Engineer: How does a nanobody grip a patch of aromatic rings, prolines and loop backbone, with lysines at its edge? That is the problem on this EfeO-type cupredoxin-like domain-containing protein from an Alphaproteobacteria bacterium.

The target sequence: MKRIVAVALALGVGTGAAGAGEITVVAKDDSYAPRTIAARVGDTLKFVNQDFVGHAVYVPTFGYGVNLGVMKPSAASPAMPLGKAGTFDVFCVFHPGMKTKVTVTP

The starting nanobody: QVQLQESGGGLVQAGGSLRLSCAASGSISADAIFTWYRQAPGKQREWVATMFGETNILYASSVEGRFTLSRDNAKNTVYLQMNSLKPEDTAVYYCNLYDNDDDYWGQGTQVTVSS

Structure prediction before any mutation:
Amino acid sequence: MKRIVAVALALGVGTGAAGAGEITVVAKDDSYAPRTIAARVGDTLKFVNQDFVGHAVYVPTFGYGVNLGVMKPSAASPAMPLGKAGTFDVFCVFHPGMKTKVTVTP
Amino acid sequence: QVQLQESGGGLVQAGGSLRLSCAASGSISADAIFTWYRQAPGKQREWVATMFGETNILYASSVEGRFTLSRDNAKNTVYLQMNSLKPEDTAVYYCNLYDNDDDYWGQGTQVTVSS
Repeated sequence: MKRIVAVALALGVGTGAAGAGEITVVAKDDSYAPRTIAARVGDTLKFVNQDFVGHAVYVPTFGYGVNLGVMKPSAASPAMPLGKAGTFDVFCVFHPGMKTKVTVTP
Repeated sequence: QVQLQESGGGLVQAGGSLRLSCAASGSISADAIFTWYRQAPGKQREWVATMFGETNILYASSVEGRFTLSRDNAKNTVYLQMNSLKPEDTAVYYCNLYDNDDDYWGQGTQVTVSS
């Protein structure tokens, strides 16, 4: 029976949440992909770990850091809402130089 | 440009203590991130502890409860107090500073823990 094929083609198309997009960042080979991220206010970030080692996702801000915690292999971070325009880096504290730059525009 | 100098390494017997220092010269922000890494002979460099700004500290499980990271802002210095040292803590310890979109590295300080 091929009923699932028709339902699958209707997936995801035309969802009403286009203005509050979720941007997925992949941790693999001790790197984030993409290395630069263009986002808008109202988007969210979600990190997913495709390595066989853990990654600790940290976002420094002036005064306070945002701690998204440790992703075990195959795990994902909590979603990070992007409420303000600006530019910041996201790091893995376990691996020097593992970072991605996020630019948020209105 | 910031420069980092590690100090405080040396030879110590198992069960002993050492205090490492990482002193930064130049201007650093309150949001600077200080990280200690270590590298034993023939092994990959491993993360030890990180201080995000002035309040958030995270430790590797292998050192939690034995090592304490602290900061003296008046001296632009981060300290790693290492207690209950074990031979497996033997390594070159490196300080890293991330500040204003730049990474800075010290040259490392040797810690040797004898049985």

Analyst: All structures and binding effects here are computed, not measured, and may be mistaken. Numbering is sequential along each chain, with no antibody scheme. Mutations are in the binder, and each trial is compared with the reference, the best design so far.

Engineer: Does binding survive N56I intact?

Analyst: No, it is predicted to weaken sharply. The binder's Asn56, in CDR2, has no lasting target contact, and the isoleucine variant finds no reliable placement. The contacts don't explain why.

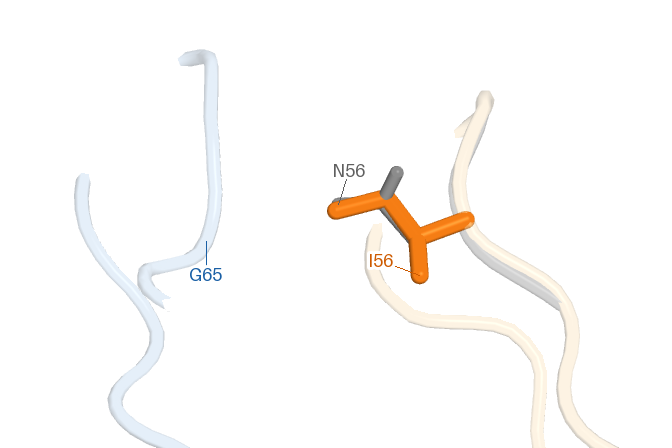
N56I overlaid near target Gly65, with old side chains gray, new ones orange and target residues blue. The close-ups each come from a single predicted structure, whose polar contacts are dashed; the discussion ignores those that don't recur across predictions.

Engineer: In what direction, if any, would T35I with D103N move binding?

Analyst: Far downward, in the prediction. The binder's Thr35 in CDR1 grazes target Val93, and its Asp103 in CDR3 forms a salt bridge with target Lys99. The variant has no dependable binding position. Losing the charge pair could contribute, but neither mutation is isolated.

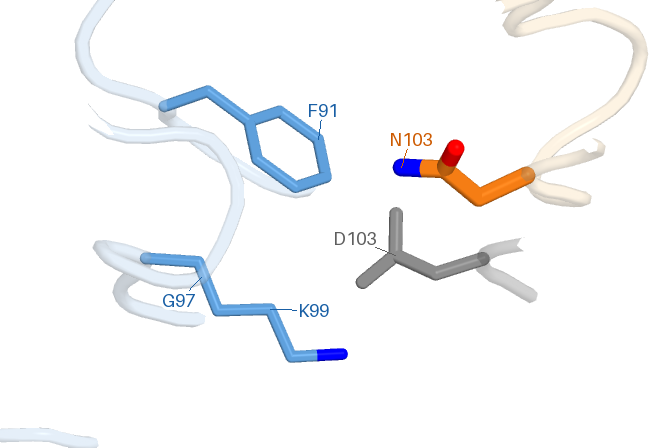
D103N with target Phe91, Gly97 and Lys99.

Engineer: Is the F52Y variant a stronger binder?

Analyst: No, it's predicted to be much weaker. The binder's Phe52, in CDR2, rests against target Tyr58 and Val93. With tyrosine the complex becomes uncertain, perhaps because this nonpolar spot cannot accommodate a hydroxyl.

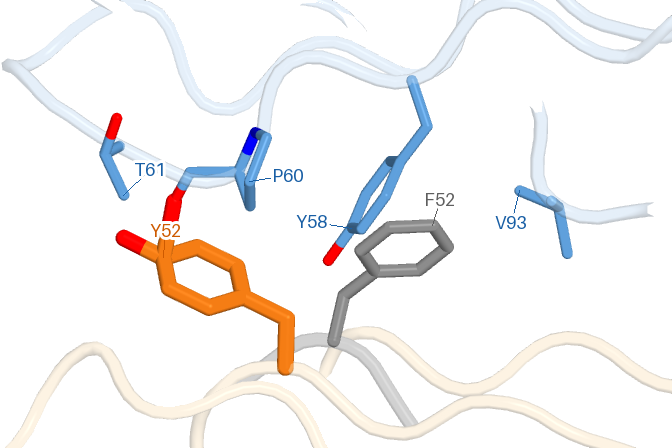
F52Y with target Tyr58, Pro60 and Val93.

Engineer: What's L58F likely to do to binding?

Analyst: Likely enhance it, so this becomes the reference. In CDR2, the binder's Leu58 touches target Tyr58, while phenylalanine also reaches Val93, plausibly covering more nonpolar surface. The binder's Thr50 gains a hydrogen bond to the Val93 backbone, and its Ile33 replaces its Tyr37 against target Pro96.

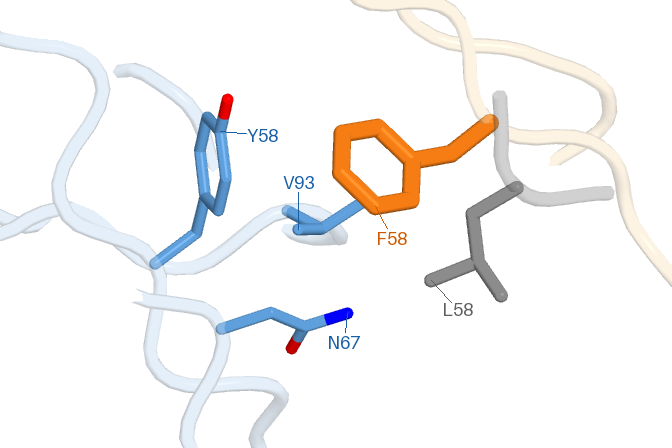
L58F with target Tyr58, Asn67 and Val93.

Engineer: Does binding survive D31E with N56D?

Analyst: Yes, and it is predicted to improve, so both carry forward. In CDR1, the binder's longer Glu31 reaches target Phe62, which Asp31 no longer holds steadily. Its Asn56 by now lies against target Tyr58 and hydrogen-bonds to it, and aspartate does the same. This trial can't divide the credit.

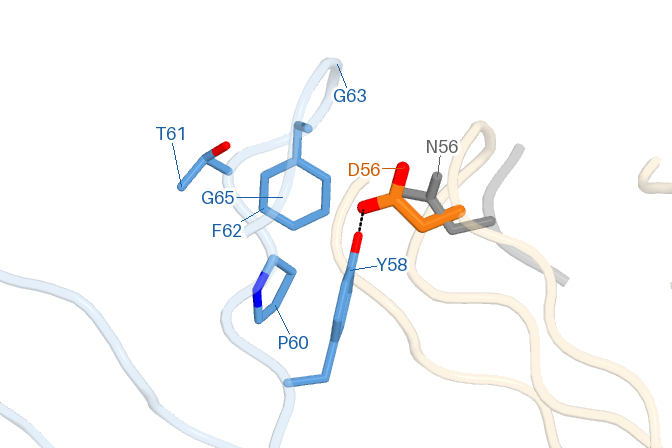
N56D with target Tyr58, Thr61 and Phe62.

Engineer: Which way would F52Y with F58Y move binding?

Analyst: Steeply downward, as modelled, leaving no credible arrangement. Both binder phenylalanines contact target Tyr58 and Val93, and Phe52 also meets Pro60 and Phe91. Burying hydroxyls there may be costly, though F52Y's earlier showing means F58Y need not be responsible.

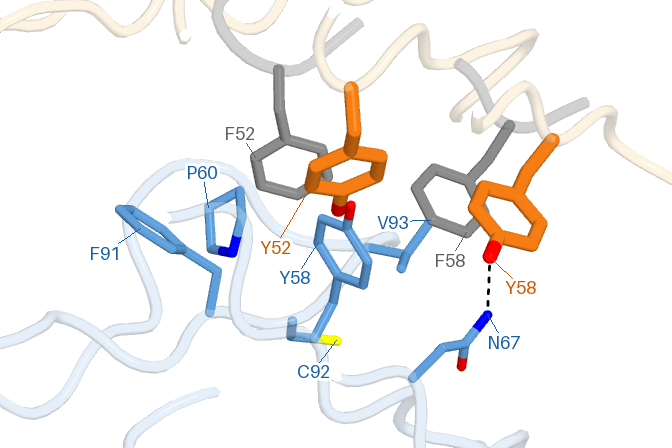
F52Y and F58Y with target Tyr58, Pro60, Phe91 and Val93.

Engineer: Is the variant with S29T, E31D and E54D a stronger binder?

Analyst: No, it's expected to bind about as well, and the reference stays. Binder positions 29 in CDR1 and 54 in CDR2 make no regular contact before or after. The shorter Asp31 only brushes target Phe62, suggesting that contact matters little.

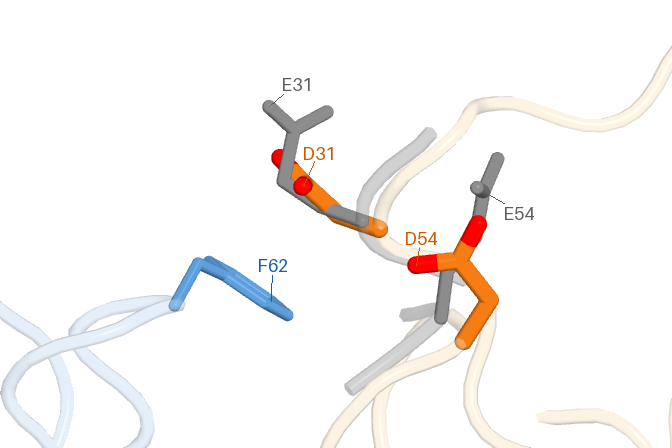
E31D and E54D with target Phe62.

Engineer: What's D56L likely to do?

Analyst: Likely diminish binding greatly. The binder's Leu56 still leans on target Tyr58 but cannot make aspartate's hydrogen bond, and its Glu31 leaves target Phe62. Together with N56I, this suggests position 56 needs a polar side chain.

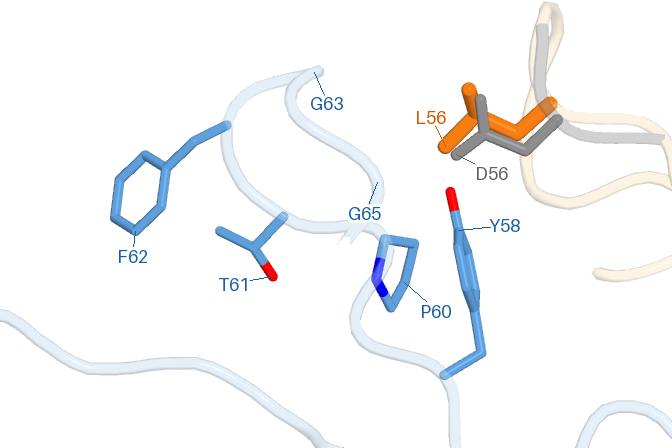
D56L with target Tyr58, Thr61 and Phe62.

Engineer: Does binding come through E54N intact?

Analyst: Yes, and the prediction improves, making this the reference. Neither residue at binder position 54 holds the target, but nearby Asp56 now touches target Thr61 and hydrogen-bonds to its side chain and backbone. Removing a neighboring negative charge may help CDR2 settle.

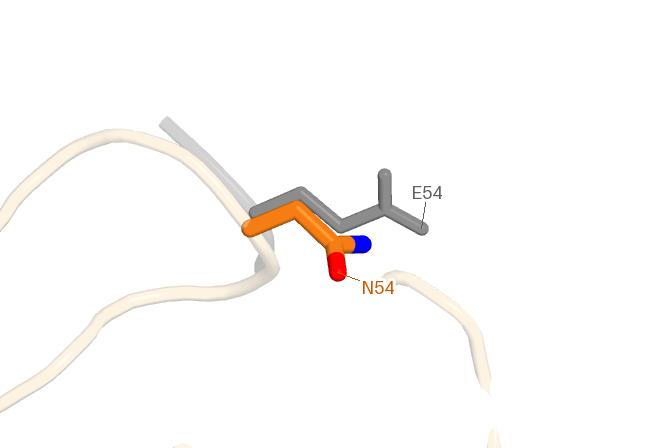
E54N, with no target residue close enough to draw.

Engineer: In what direction, if any, would A32G move binding?

Analyst: No direction; predicted binding stays put, as does the reference. Neither alanine nor glycine engages the target from this CDR1 position. The binder's Thr55 gains a hydrogen bond to target Thr61, without evident benefit.

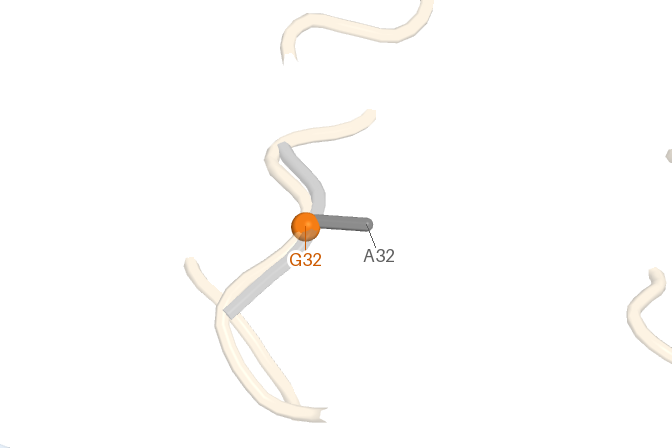
A32G, with no target residue within drawing range.

Engineer: Does Y98K make a stronger binder?

Analyst: No, a far weaker one in the prediction. The binder's Tyr98, in CDR3, lies against target Phe91, Pro96 and Gly97. With lysine the nanobody sits differently, and that residue meets target Tyr58 instead. The broad ring probably helps fix the orientation.

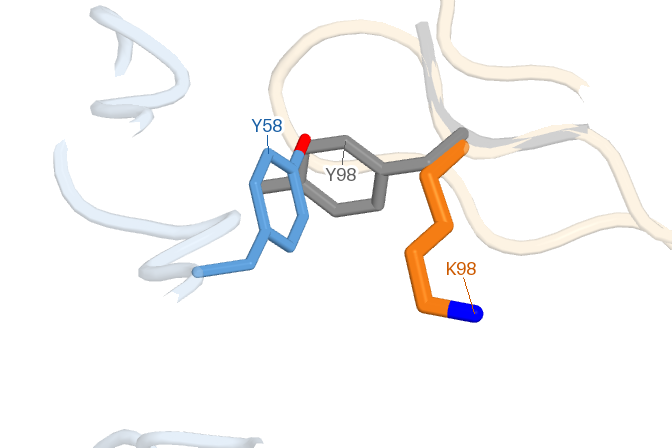
Y98K with target Tyr58, the two binders superimposed.

Engineer: What's F58L likely to do to binding?

Analyst: Likely diminish it. Leucine at binder position 58 still touches target Tyr58 and Val93, so the partners alone don't explain the drop. The larger ring presumably fits them better, consistent with L58F.

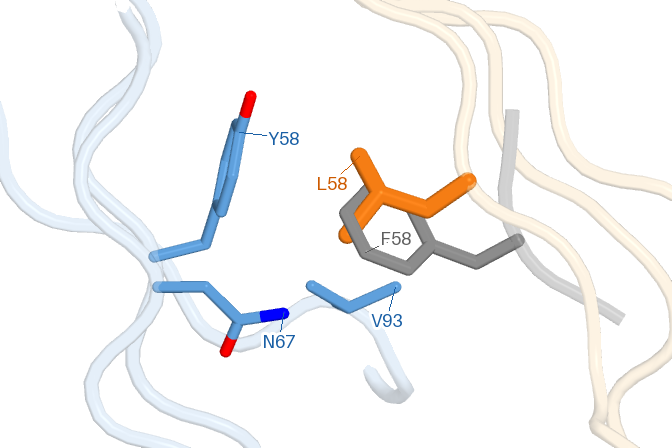
F58L with target Tyr58, Asn67 and Val93.

Engineer: Does binding survive I33L?

Analyst: Yes, intact by prediction, though the reference keeps isoleucine. Either CDR1 side chain nestles against target Phe91 and Pro96, as suits similarly sized hydrocarbons. The binder's Thr35 also meets Pro96 and its Thr55 hydrogen-bonds to target Thr61, with no apparent gain.

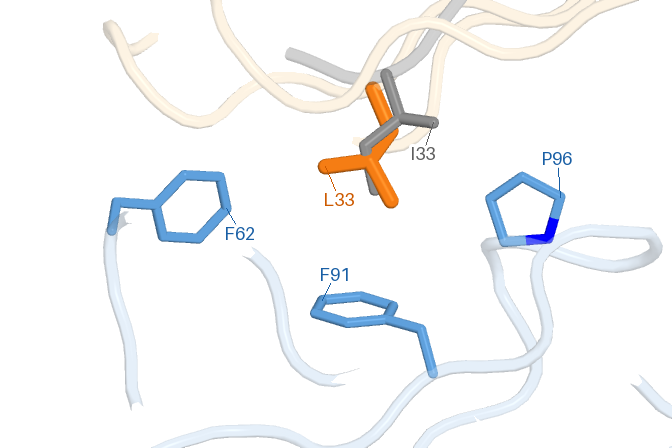
I33L with target Phe62, Phe91 and Pro96.

Engineer: Which way, if any, would T50V move binding?

Analyst: Far downward, as computed. The binder's Thr50, in CDR2, hydrogen-bonds to the backbone of target Val93. Valine has a similar shape but no hydroxyl, and only skims target Val93 and Pro96. The binder's Trp47 picks up a bond to that backbone, apparently a poor substitute.

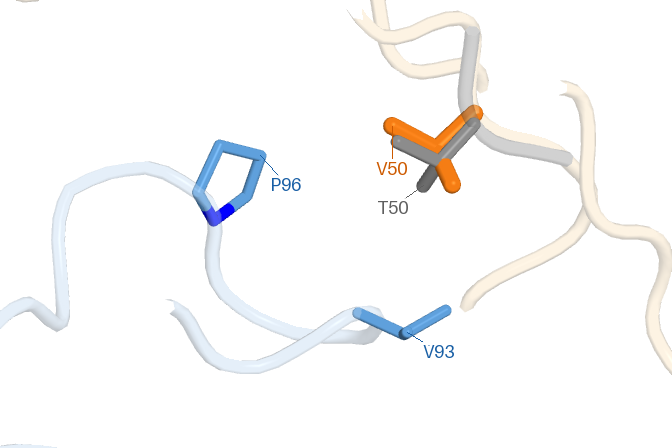
T50V with target Val93 and Pro96.

Engineer: Is the I33Y variant a stronger binder?

Analyst: No, it's modelled as much weaker. The binder's Tyr33 keeps target Phe91 and hydrogen-bonds to the Gly97 backbone, but gives up Pro96, which the binder's Tyr37 and Asn96 now touch. Since leucine is tolerated, the ring may be too bulky.

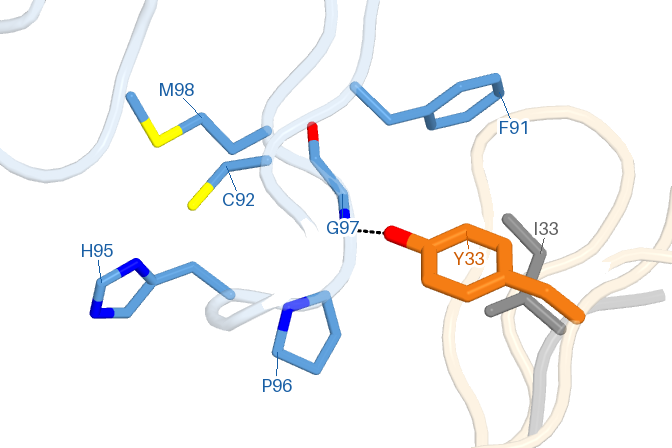
I33Y with target Phe91, Pro96 and Gly97.

Engineer: What are E31D, F52M and Y98G together likely to do?

Analyst: Likely diminish binding severely, with no trustworthy complex emerging. In the reference, the binder's Glu31 touches target Phe62, while its Phe52 and Tyr98 cover the surface around target Phe91. Removing both rings is the probable cause, although these mutations aren't separated.

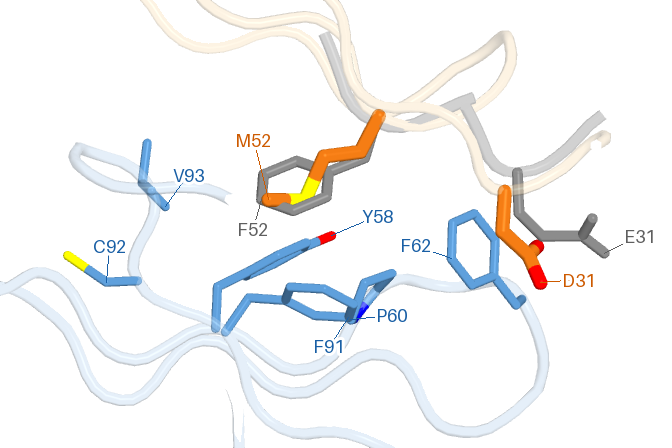
F52M and E31D overlaid near target Tyr58, Phe62, Phe91 and Val93.

Engineer: Does binding survive D56N intact?

Analyst: No, it is expected to weaken. Asparagine at binder position 56 keeps the contact and hydrogen bond with target Tyr58 but loses every link to Thr61. A carboxylate may be better at accepting hydrogen bonds from both.

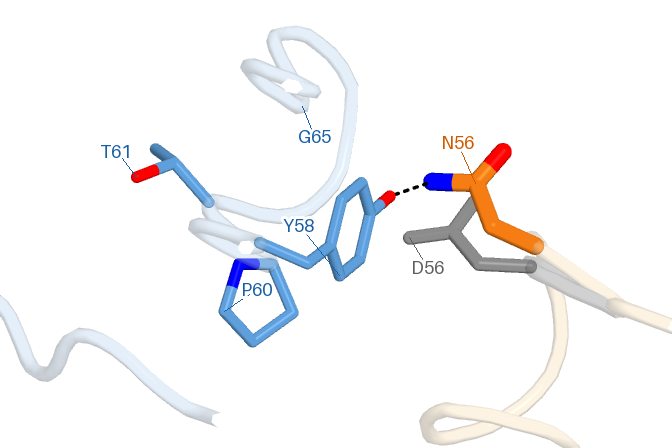
D56N with target Tyr58, Pro60 and Thr61.

Engineer: In what direction would T35R, G53S and D103E move binding, if at all?

Analyst: Upward, in the prediction, and all three enter the reference. The binder's Thr35 just grazes target Pro96, whereas Arg35 lies against it and hydrogen-bonds to the backbone of target Cys92 and Val93. The binder's Glu103 reaches Pro96, where Asp103 by now holds nothing steadily. In CDR2, Ser53 lacks Gly53's faint touch on target Phe62. The binder's Asn96 also meets Pro96, while its Ile33 and Tyr98 leave it. Arginine's long reach and hydrogen-bond donors offer a plausible explanation, but no mutation is isolated.

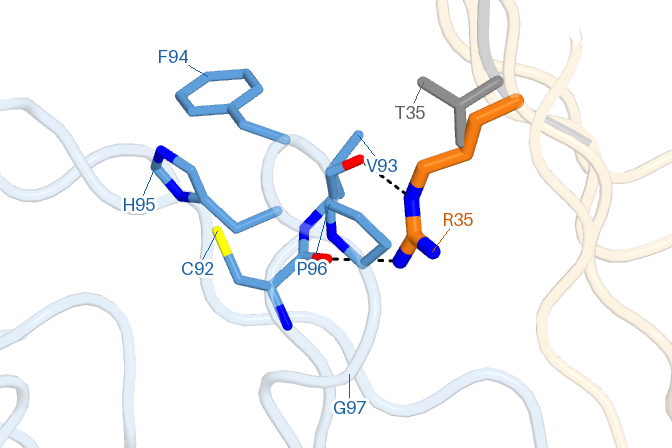
T35R with target Cys92, Val93 and Pro96.

Engineer: Is the Y98R variant a stronger binder?

Analyst: No, it's predicted to be far weaker. The binder's Arg98 keeps target Gly97 and hydrogen-bonds to the Pro96 backbone, but loses Phe91 and brings positive charge near target Lys99. New hydrogen bonds, from binder Trp47 to target Val93 and binder Asn100 to Lys99, don't compensate. As with lysine, losing the ring against Phe91 seems costly.

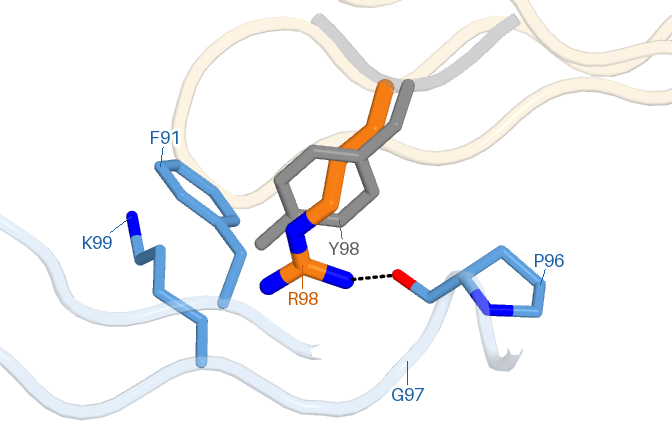
Y98R with target Phe91, Pro96, Gly97 and Lys99.

Engineer: Which design comes out best?

Analyst: The one carrying D31E, T35R, G53S, E54N, N56D, L58F and D103E. Its predicted binding is far better than the start's, with a confidently modelled interface.

Its sequence: QVQLQESGGGLVQAGGSLRLSCAASGSISAEAIFRWYRQAPGKQREWVATMFSNTDIFYASSVEGRFTLSRDNAKNTVYLQMNSLKPEDTAVYYCNLYDNDDEYWGQGTQVTVSS

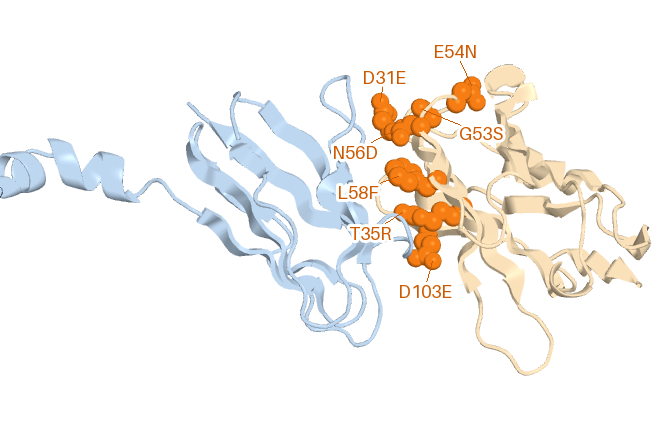
The final complex, target pale blue and binder pale orange, with side chains that differ from the start as orange spheres.

Engineer: So what does this target want from a binder?

Analyst: The predictions favor a fitted nonpolar surface over the target's Tyr58, Pro60, Phe91 and Val93. On the binder, that means phenylalanine at 52 and 58, tyrosine at 98, and isoleucine or leucine at 33. Framework Trp47 and Tyr37 support it along the target loop from Val93 to Pro96.

They also favor well-placed polar groups: the binder's Thr50 and probably Arg35 for that loop's backbone, and Asp56 for target Tyr58. The binder's Asp101 pairs with target Lys99, though its contribution is untested. Binder positions 29 and 32 appear tolerant of small changes.

The changes they disfavor are tyrosine at binder positions 33 or 52, purely hydrocarbon side chains at 50 or 56, and lysine or arginine at 98. An extra hydrogen bond doesn't appear to pay for a lost nonpolar fit.